The target was the LpdD-like chaperone-like domain-containing protein from Bacillota, possibly a single domain of it.

Target sequence: MKFHRVLLFTSIQMDITPVGDDLHVLLTCGGENRLGCTAFSTPVTDTDPVECETSVITDVDNPEDLFCPYIAESLCKKTGQRVLCTGGIFVENPDEHQIDKLYENVDEMIMDWVHFLD

Starting minibinder sequence: SLTPREEKNMPLLKKILKKIVKYLMKKHGKSKKEAEKIAKKIEKNVDLDQEPKSEEVLMELLKEEADSEAEA

Predicted starting complex, target first:
């Protein structure tokens, strides 16, 4: 299932695909389709909220891009599923407000997925 | 309702969306009414609460969105 958001300086896309009981997420930005960061979150408790362990392979060329770990952990905690997120946000020299808006829009797409399952 | 920044940016968005209507008609063969309906849908989905990078970047972003909507 594909989600997207358009901002005034970029766009972001999340492609969420069930893989059995697990989730795969491809995160892309603007017109760029490439991999960057990889994150895998696994639930380690059956509590509410679920506690999760997240493993991260950072993008050597963009080590400050932590959107995939954020998405994987957020979905894992909200769904109790294992989540693999790959891709990245490739905005050059984003200011603090741009970063805040990117996370806000990512959160909205995460919540759209969660509420769609209801 | 829109924040002051969103209100400041709305005229730029509408200016570019007029060009997007023409783009949809030319590239995707949409009627003017169909193209305007798509452009209004795009308008509702753009987050206006930040500074635009440039008119050229926003035009390319909205062409990509228009292509996606026209093919849906």
């Amino acid at each position: 299932m594909k989600f997207h958001r358009v901002l005034l300086f970029t766009s972001i896309q999340m492609d969420i695909t069930p893989v059995g009981d697990d989730l795969h997420v491809l995160l892309t930005c603007g017109g760029e389709n490439r991999l960057g960061c990889t994150a895998f979150s696994t639930p380690v408790t059956d509590t509410d909220p679920v506690e999760c362990e997240t493993s991260v392979i950072t993008d050597v060329d963009n080590p400050e891009d932590l959107f995939c770990p954020y998405i994987a952990e957020s979905l894992c905690k909200k769904t109790g599923q294992r989540v693999l997120c790959t891709g990245g946000i490739f905005v050059e020299n984003p200011d603090e407000h741009q970063i805040d808006k990117l996370y806000e829009n990512v959160d909205e797409m995460i919540m759209d997925w969660v509420h769609f399952l209801d | 309702s829109l924040t002051p920044r969103e209100e400041k940016n709305m005229p730029l968005l509408k200016k570019i969306l007029k060009k997007i209507v023409k783009y949809l008609m030319k590239k995707h063969g949409k009627s003017k009414k169909e193209a305007e309906k798509i452009a209004k849908k795009i308008e509702k989905n753009v987050d206006l609460d930040q500074e635009p990078k440039s008119e050229e970047v926003l035009m390319e972003l909205l062409k990509e969105e228009a292509d996606s909507e026209a093919e849906a």

All structures and effects on binding were computed predictions, and none was measured.

## Candidate 1: E64L+E65D

Both swaps lay in the binder's third helix. E64 had grazed target G30 and G31, while E65 had hydrogen-bonded to target H4 and rested against H4 and V6.

Predicted affinity fell, and the starting design remained the incumbent. No reliable bound arrangement emerged. The shorter aspartate may have failed to reach target H4, but its effect could not be separated from that of the leucine.

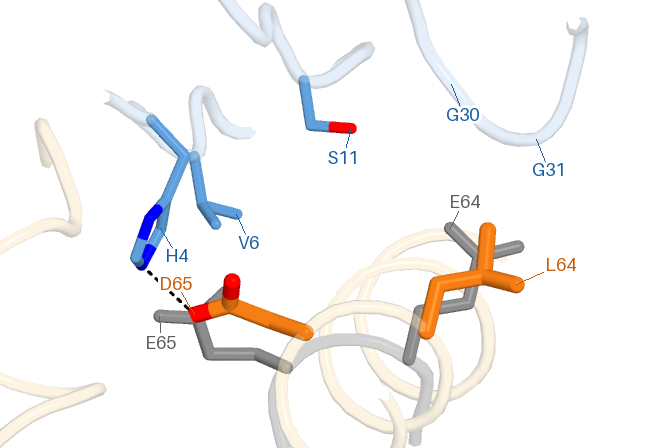
E64L+E65D near target H4, V6, S11, G30 and G31, with old side chains in gray, new ones in orange and target residues in blue. Only one of the repeated predictions is pictured each time, with dashes for its possible hydrogen bonds; some don't hold up in repeat predictions, and the text doesn't count them.

## Candidate 2: L2M+E64D

Binder L2, in the N-terminal loop, had made no consistent contact with the target, and E64 had only brushed target G30 and G31.

The predicted effect was positive, and this candidate became the incumbent. Neither new residue settled against the target, so the contacts did not explain the gain. Both swaps were carried forward, though neither could be credited alone.

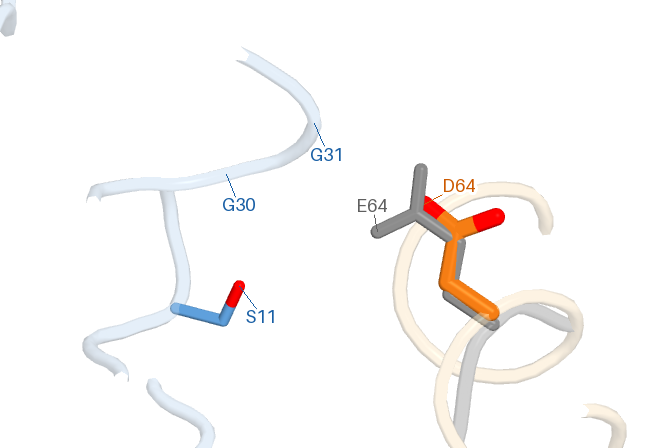
E64D beside target S11, G30 and G31.

## Candidate 3: V46Y

V46, in the loop between the binder's second and third helices, had lain against V6 on a target strand.

Tyrosine was predicted to weaken binding greatly, and the incumbent stood. The binder adopted a different placement, with Y46 against target L8. The ring was probably too large for the space that valine had filled, a reminder that a new contact can signal a displaced interface.

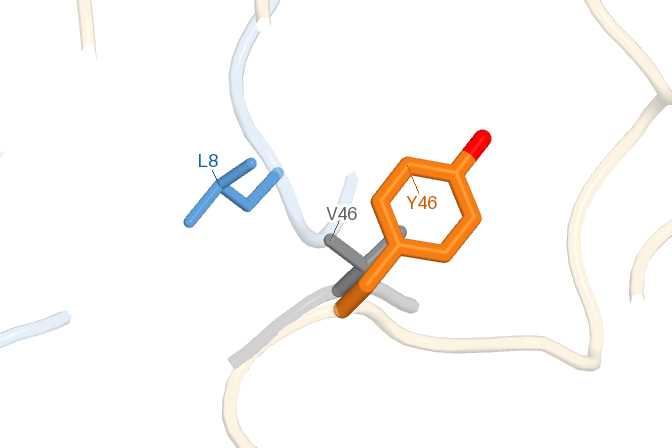
V46Y and target L8, with the old binder superimposed on the new pose.

## Candidate 4: N9V+E69N

In the binder's first helix, N9 had leaned on target L8. E69, near the end of the third helix, had no lasting partner on the target.

Predicted affinity fell sharply, and both swaps were discarded. The binder could not be placed with confidence. N9V was the likelier cause, since it altered a contact residue and put a β-branched side chain in a helix, but it was not tested alone.

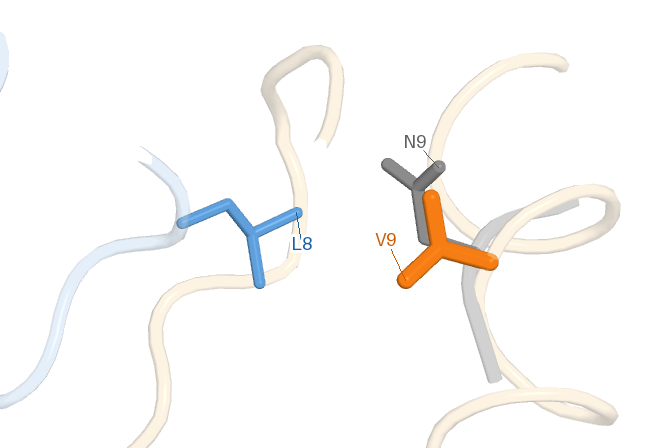
N9V next to target L8.

## Candidate 5: E69T

This swap changed only binder E69, which had stayed out of steady contact with the target.

Predicted affinity was essentially unchanged, so the incumbent was kept. Threonine also found no regular partner, suggesting that this position and its charge mattered little to the interface. That added to the suspicion of N9V in the previous candidate.

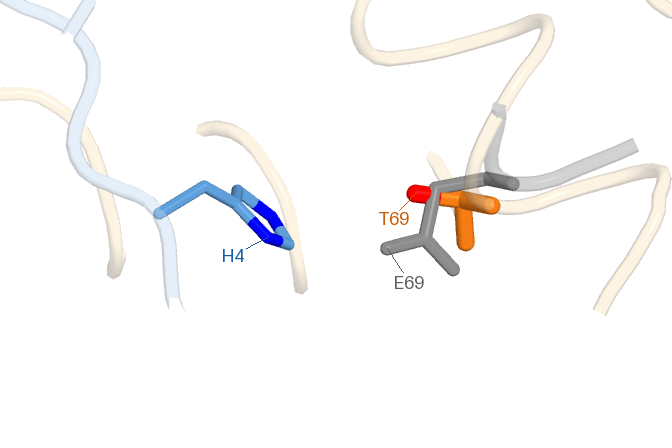
E69T shown with target H4.

## Candidate 6: D49N

D49, in the binder's central loop, had rested against K101 on a target helix and formed a salt bridge with it. Its backbone had hydrogen-bonded to target H97.

The predicted effect was strongly negative, and the aspartate was retained. No dependable model of the complex resulted. Asparagine has nearly the shape of aspartate but lacks its charge, so loss of the salt bridge was the probable cause.

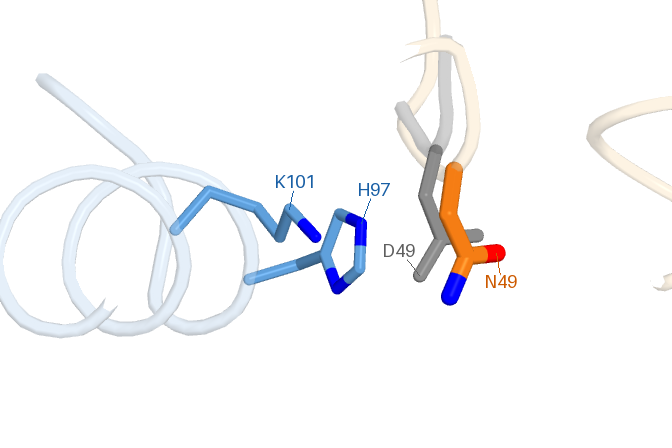
D49N with target H97 and K101.

## Candidate 7: K53F

Further along that loop, binder K53 had shared a backbone-to-backbone hydrogen bond with target L8 and lain against target F9.

Predicted affinity fell steeply, leaving the incumbent in place. The binder's position on the target became uncertain. Lysine offers a flexible hydrocarbon stem for packing and a charged tip suited to water, and a rigid, nonpolar ring may have been unable to fill both roles.

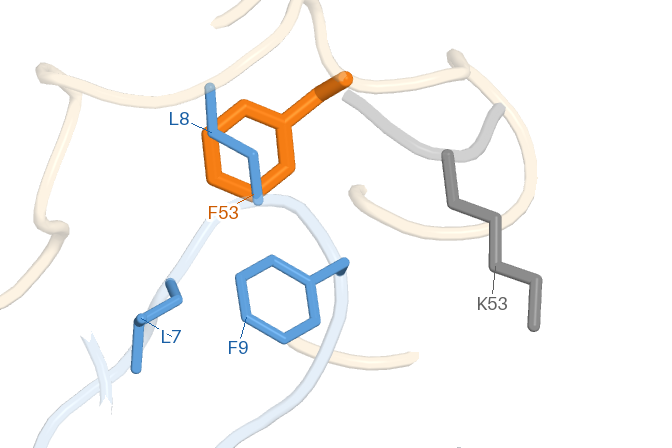
K53F near target L7, L8 and F9, with the variant superimposed on the earlier design's pose.

## Candidate 8: N45H

N45, at the end of the binder's second helix, had made only glancing contact with target V6.

The swap was predicted to weaken binding and was dropped. Histidine touched target V6 just as lightly, so the contacts offered no clear explanation.

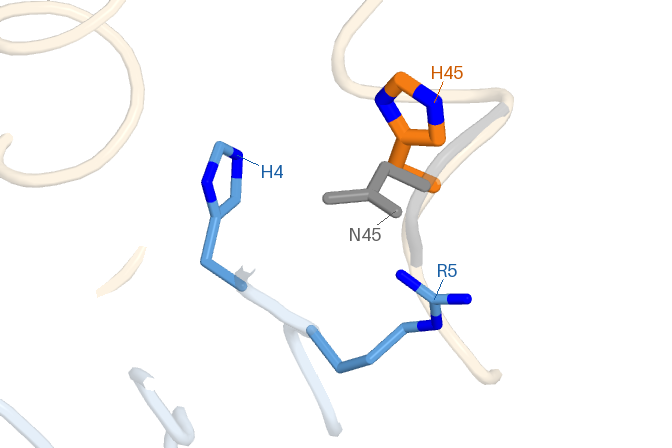
N45H beside target H4 and R5.

## Candidate 9: D49Y

Tyrosine replaced binder D49, the salt-bridge partner of target K101, whose backbone had also bonded to target H97.

A large fall in predicted affinity followed, and the incumbent was unchanged. The complex had no trustworthy geometry. An aromatic ring can lie along a lysine, but here it apparently could not stand in for the negative charge, in agreement with D49N.

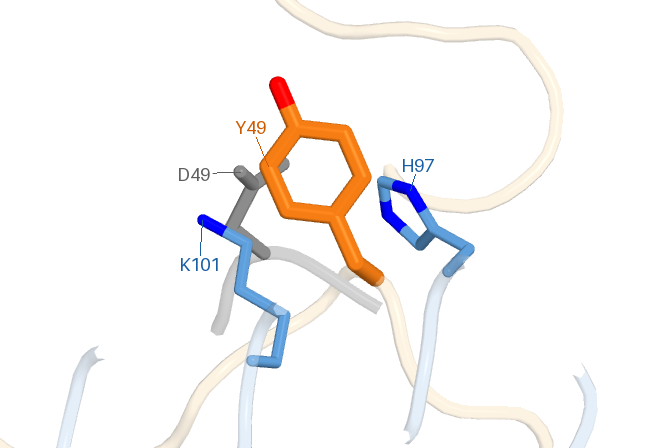
D49Y with target H97 and K101.

## Candidate 10: L48A

L48, between the two aspartates of the binder's loop, had pressed against target L8.

Predicted affinity rose, and L48A joined the incumbent. Alanine still reached target L8. Elsewhere, binder R5 settled against target H97, binder Q50 met target Q98, and the backbone of binder E51 hydrogen-bonded to that same glutamine. Hydrogen bonds from binder Q50 and K53 to the backbone of target L8 were lost. The smaller side chain may have relieved crowding and let the loop shift toward the target helix.

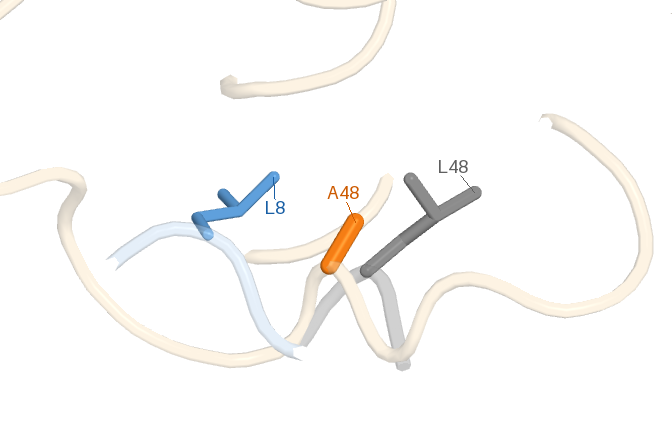
L48A next to target L8.

## Candidate 11: N45T+D49S

Binder N45 had skimmed target V6, while binder D49 had engaged target K101 through its side chain and H97 through its backbone.

Together the swaps were predicted to weaken binding severely, and neither was kept. No convincing docked arrangement was found. Serine, like asparagine and tyrosine, removed the charge at position 49, which plausibly accounted for the loss, although N45T could have contributed.

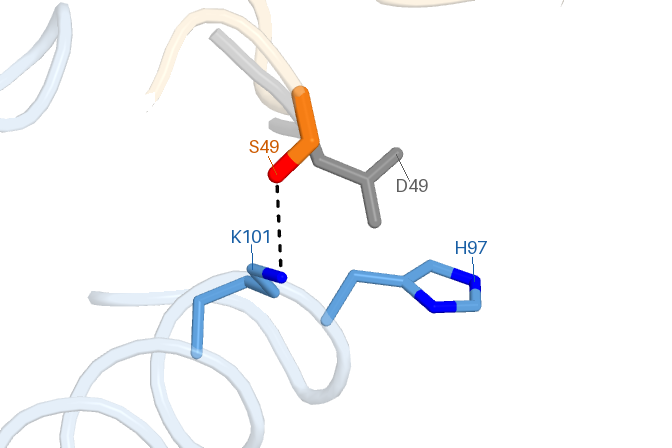
D49S with target H97 and K101.

## Candidate 12: V46M+L58F

Binder V46 had sat against target V6, and L58, in the binder's third helix, against target L8.

The pair had a strongly negative predicted effect, and the incumbent stayed. Both new residues kept their partners. Binder N45 and Q50 gained hydrogen bonds to the backbone of target V6 and L8, respectively, and binder D47 packed against target N105, but the contacts with target Q98 disappeared. These exchanges did not readily explain so large a loss. Extra bulk may have strained the fit, as was suspected for V46Y, but neither swap was isolated.

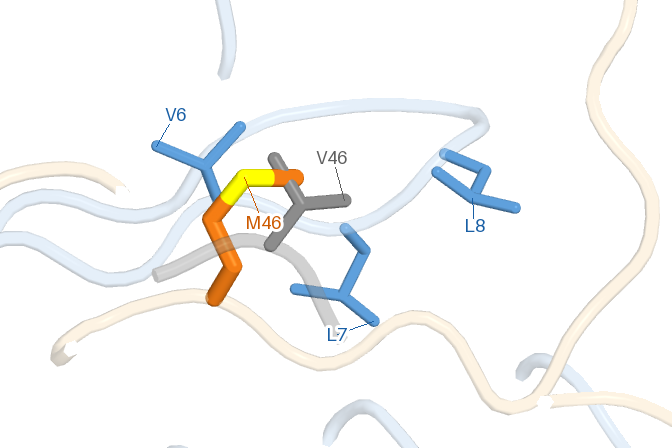
V46M alongside target V6, L7 and L8.

## Candidate 13: D47I

Binder D47 had linked the target's strand and helix. Its backbone paired with that of target V6, while its side chain formed a salt bridge with target K101 and a hydrogen bond with N105. It also lay near the like charge of target E104.

Predicted affinity fell far below that of the incumbent, which was retained. The binder's placement was unresolved. Isoleucine could make neither polar side-chain interaction, and that cost probably outweighed any relief of repulsion.

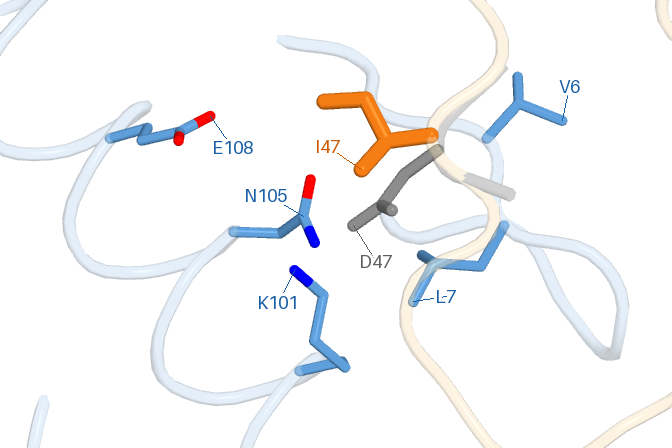
D47I among target V6, L7, K101, N105 and E108, with the variant overlaid on the earlier design's pose.

## Candidate 14: L13F+A48F

L13, in the binder's first helix, had no persistent target contact, whereas binder A48 had touched target L8.

These swaps were predicted to weaken binding greatly and were set aside. No reliable complex was obtained. Crowding at position 48 would fit the earlier gain from shrinking leucine to alanine, but F13 might also have disturbed the binder's own fold.

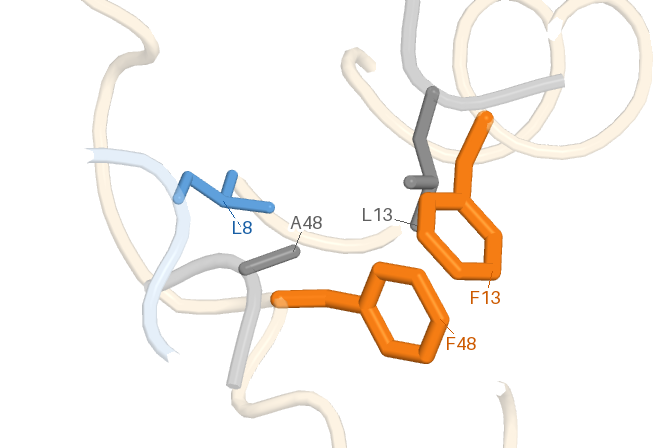
L13F+A48F shown with target L8.

## Candidate 15: E65F

In the third helix, binder E65 had hydrogen-bonded to target H4 and lain across H4 and V6.

Phenylalanine was predicted to strengthen binding, and this candidate became the incumbent. The ring gave up the hydrogen bond but still covered both residues. Binder N45 gained a backbone pairing with target V6, and binder D47 packed against target N105. Binder Q50 traded its packing with target L8 for a hydrogen bond to that residue's backbone, and the contacts with target Q98 were lost. A flat, nonpolar ring probably suited the histidine and valine surface better than a carboxylate did.

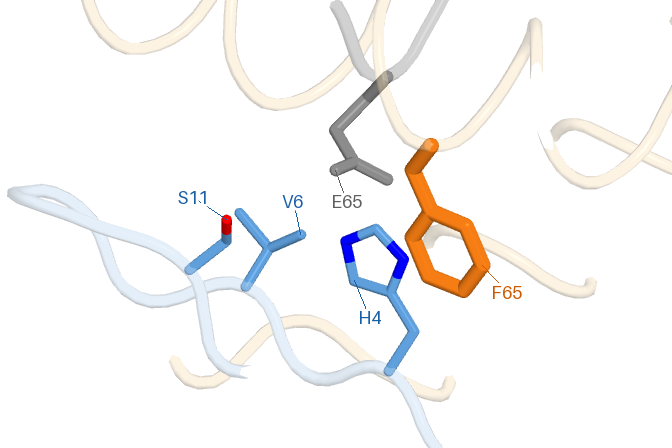
E65F beside target H4, V6 and S11.

## Candidate 16: P52M+F65I

P52, in the binder's loop, had rested on target L8, and binder F65 had covered target H4 and V6.

Predicted affinity fell heavily, so the incumbent held. Both replacements kept those partners, and binder N45 gained packing and a hydrogen bond with target H4. However, binder Q50 parted from target H97, and binder L61 from target V6. The backbone bond between binder K53 and target L8, present again in the incumbent, also broke. Removing proline may have loosened the loop, or isoleucine may have fitted less well than the ring.

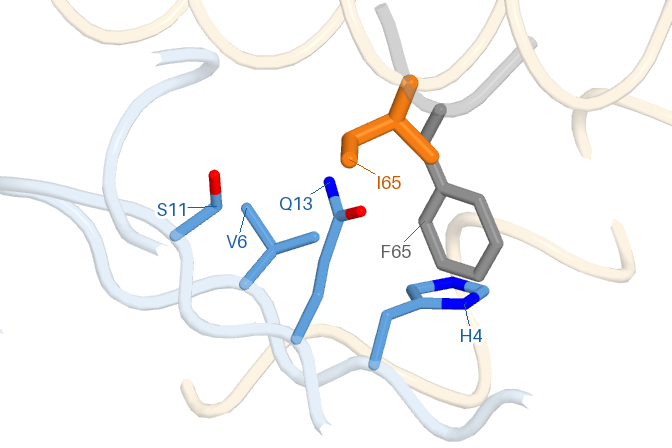
F65I near target H4, V6, S11 and Q13.

## Candidate 17: L61W

L61, in the binder's third helix, had nestled against target V6, T10 and S11.

The predicted effect was large and negative, and leucine was kept. Tryptophan touched target F9, T10, S11 and G30 but not V6. Binder V46 also lost target V6, while binder Q50 and K53 lost their packing with target H97 and F9, respectively. The bulky indole seemed to act as a wedge, gaining local contacts while prying others apart.

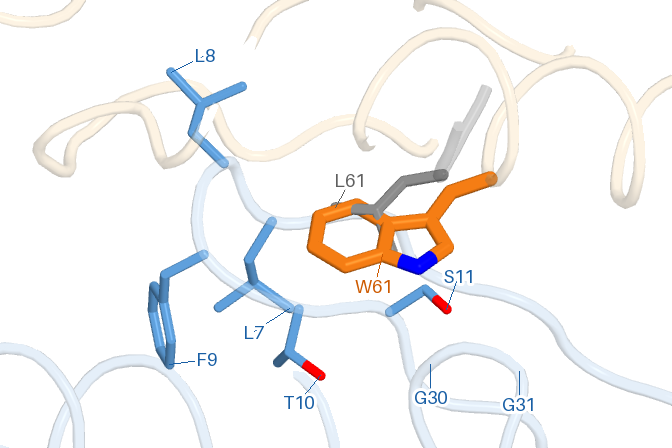
L61W among target L7, L8, F9, T10, S11, G30 and G31.

## The resulting design

The best design overall was candidate 15, which carried L2M+L48A+E64D+E65F. Its predicted affinity was far above that of the starting design, and its interface was modelled with confidence.

Final sequence: SMTPREEKNMPLLKKILKKIVKYLMKKHGKSKKEAEKIAKKIEKNVDADQEPKSEEVLMELLKDFADSEAEA

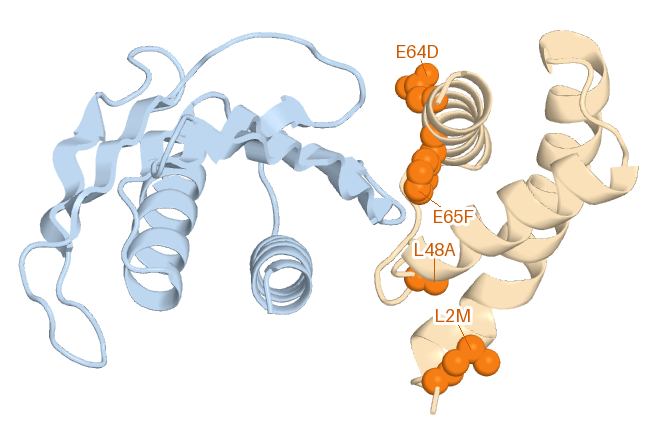
The whole final complex, with the target in pale blue, the binder in pale orange and side chains that differ from the start as orange spheres.

The predictions favored a binder that laid its loop along target V6 to F9, with backbone hydrogen bonds from binder N45 and D47 to target V6 and from binder K53 to target L8. On the side facing the target helix, they favored aspartates at binder positions 47 and 49, both paired with target K101. Binder Q50 spanned the two regions and binder R5 hydrogen-bonded to target H97, though neither position was varied.

Around the target's nonpolar residues, the predictions favored closely matched side-chain sizes. Target V6 was met by binder V46, L61, L62 and F65, and target L8 by binder N9, A48, P52 and L58. Single swaps supported a small residue at 48, an aromatic ring at 65, compact aliphatic residues at 46 and 61, and keeping N45 and K53. The case for binder N9, P52 and L58 rested only on paired swaps, as did that for M2 and D64, while position 69 tolerated threonine.

The changes to avoid, according to the predictions, were removing the charge of either loop aspartate and placing large rings at binder positions 46, 53, 61 and probably 48. The only position where an added ring raised predicted affinity was 65, over target H4 and V6.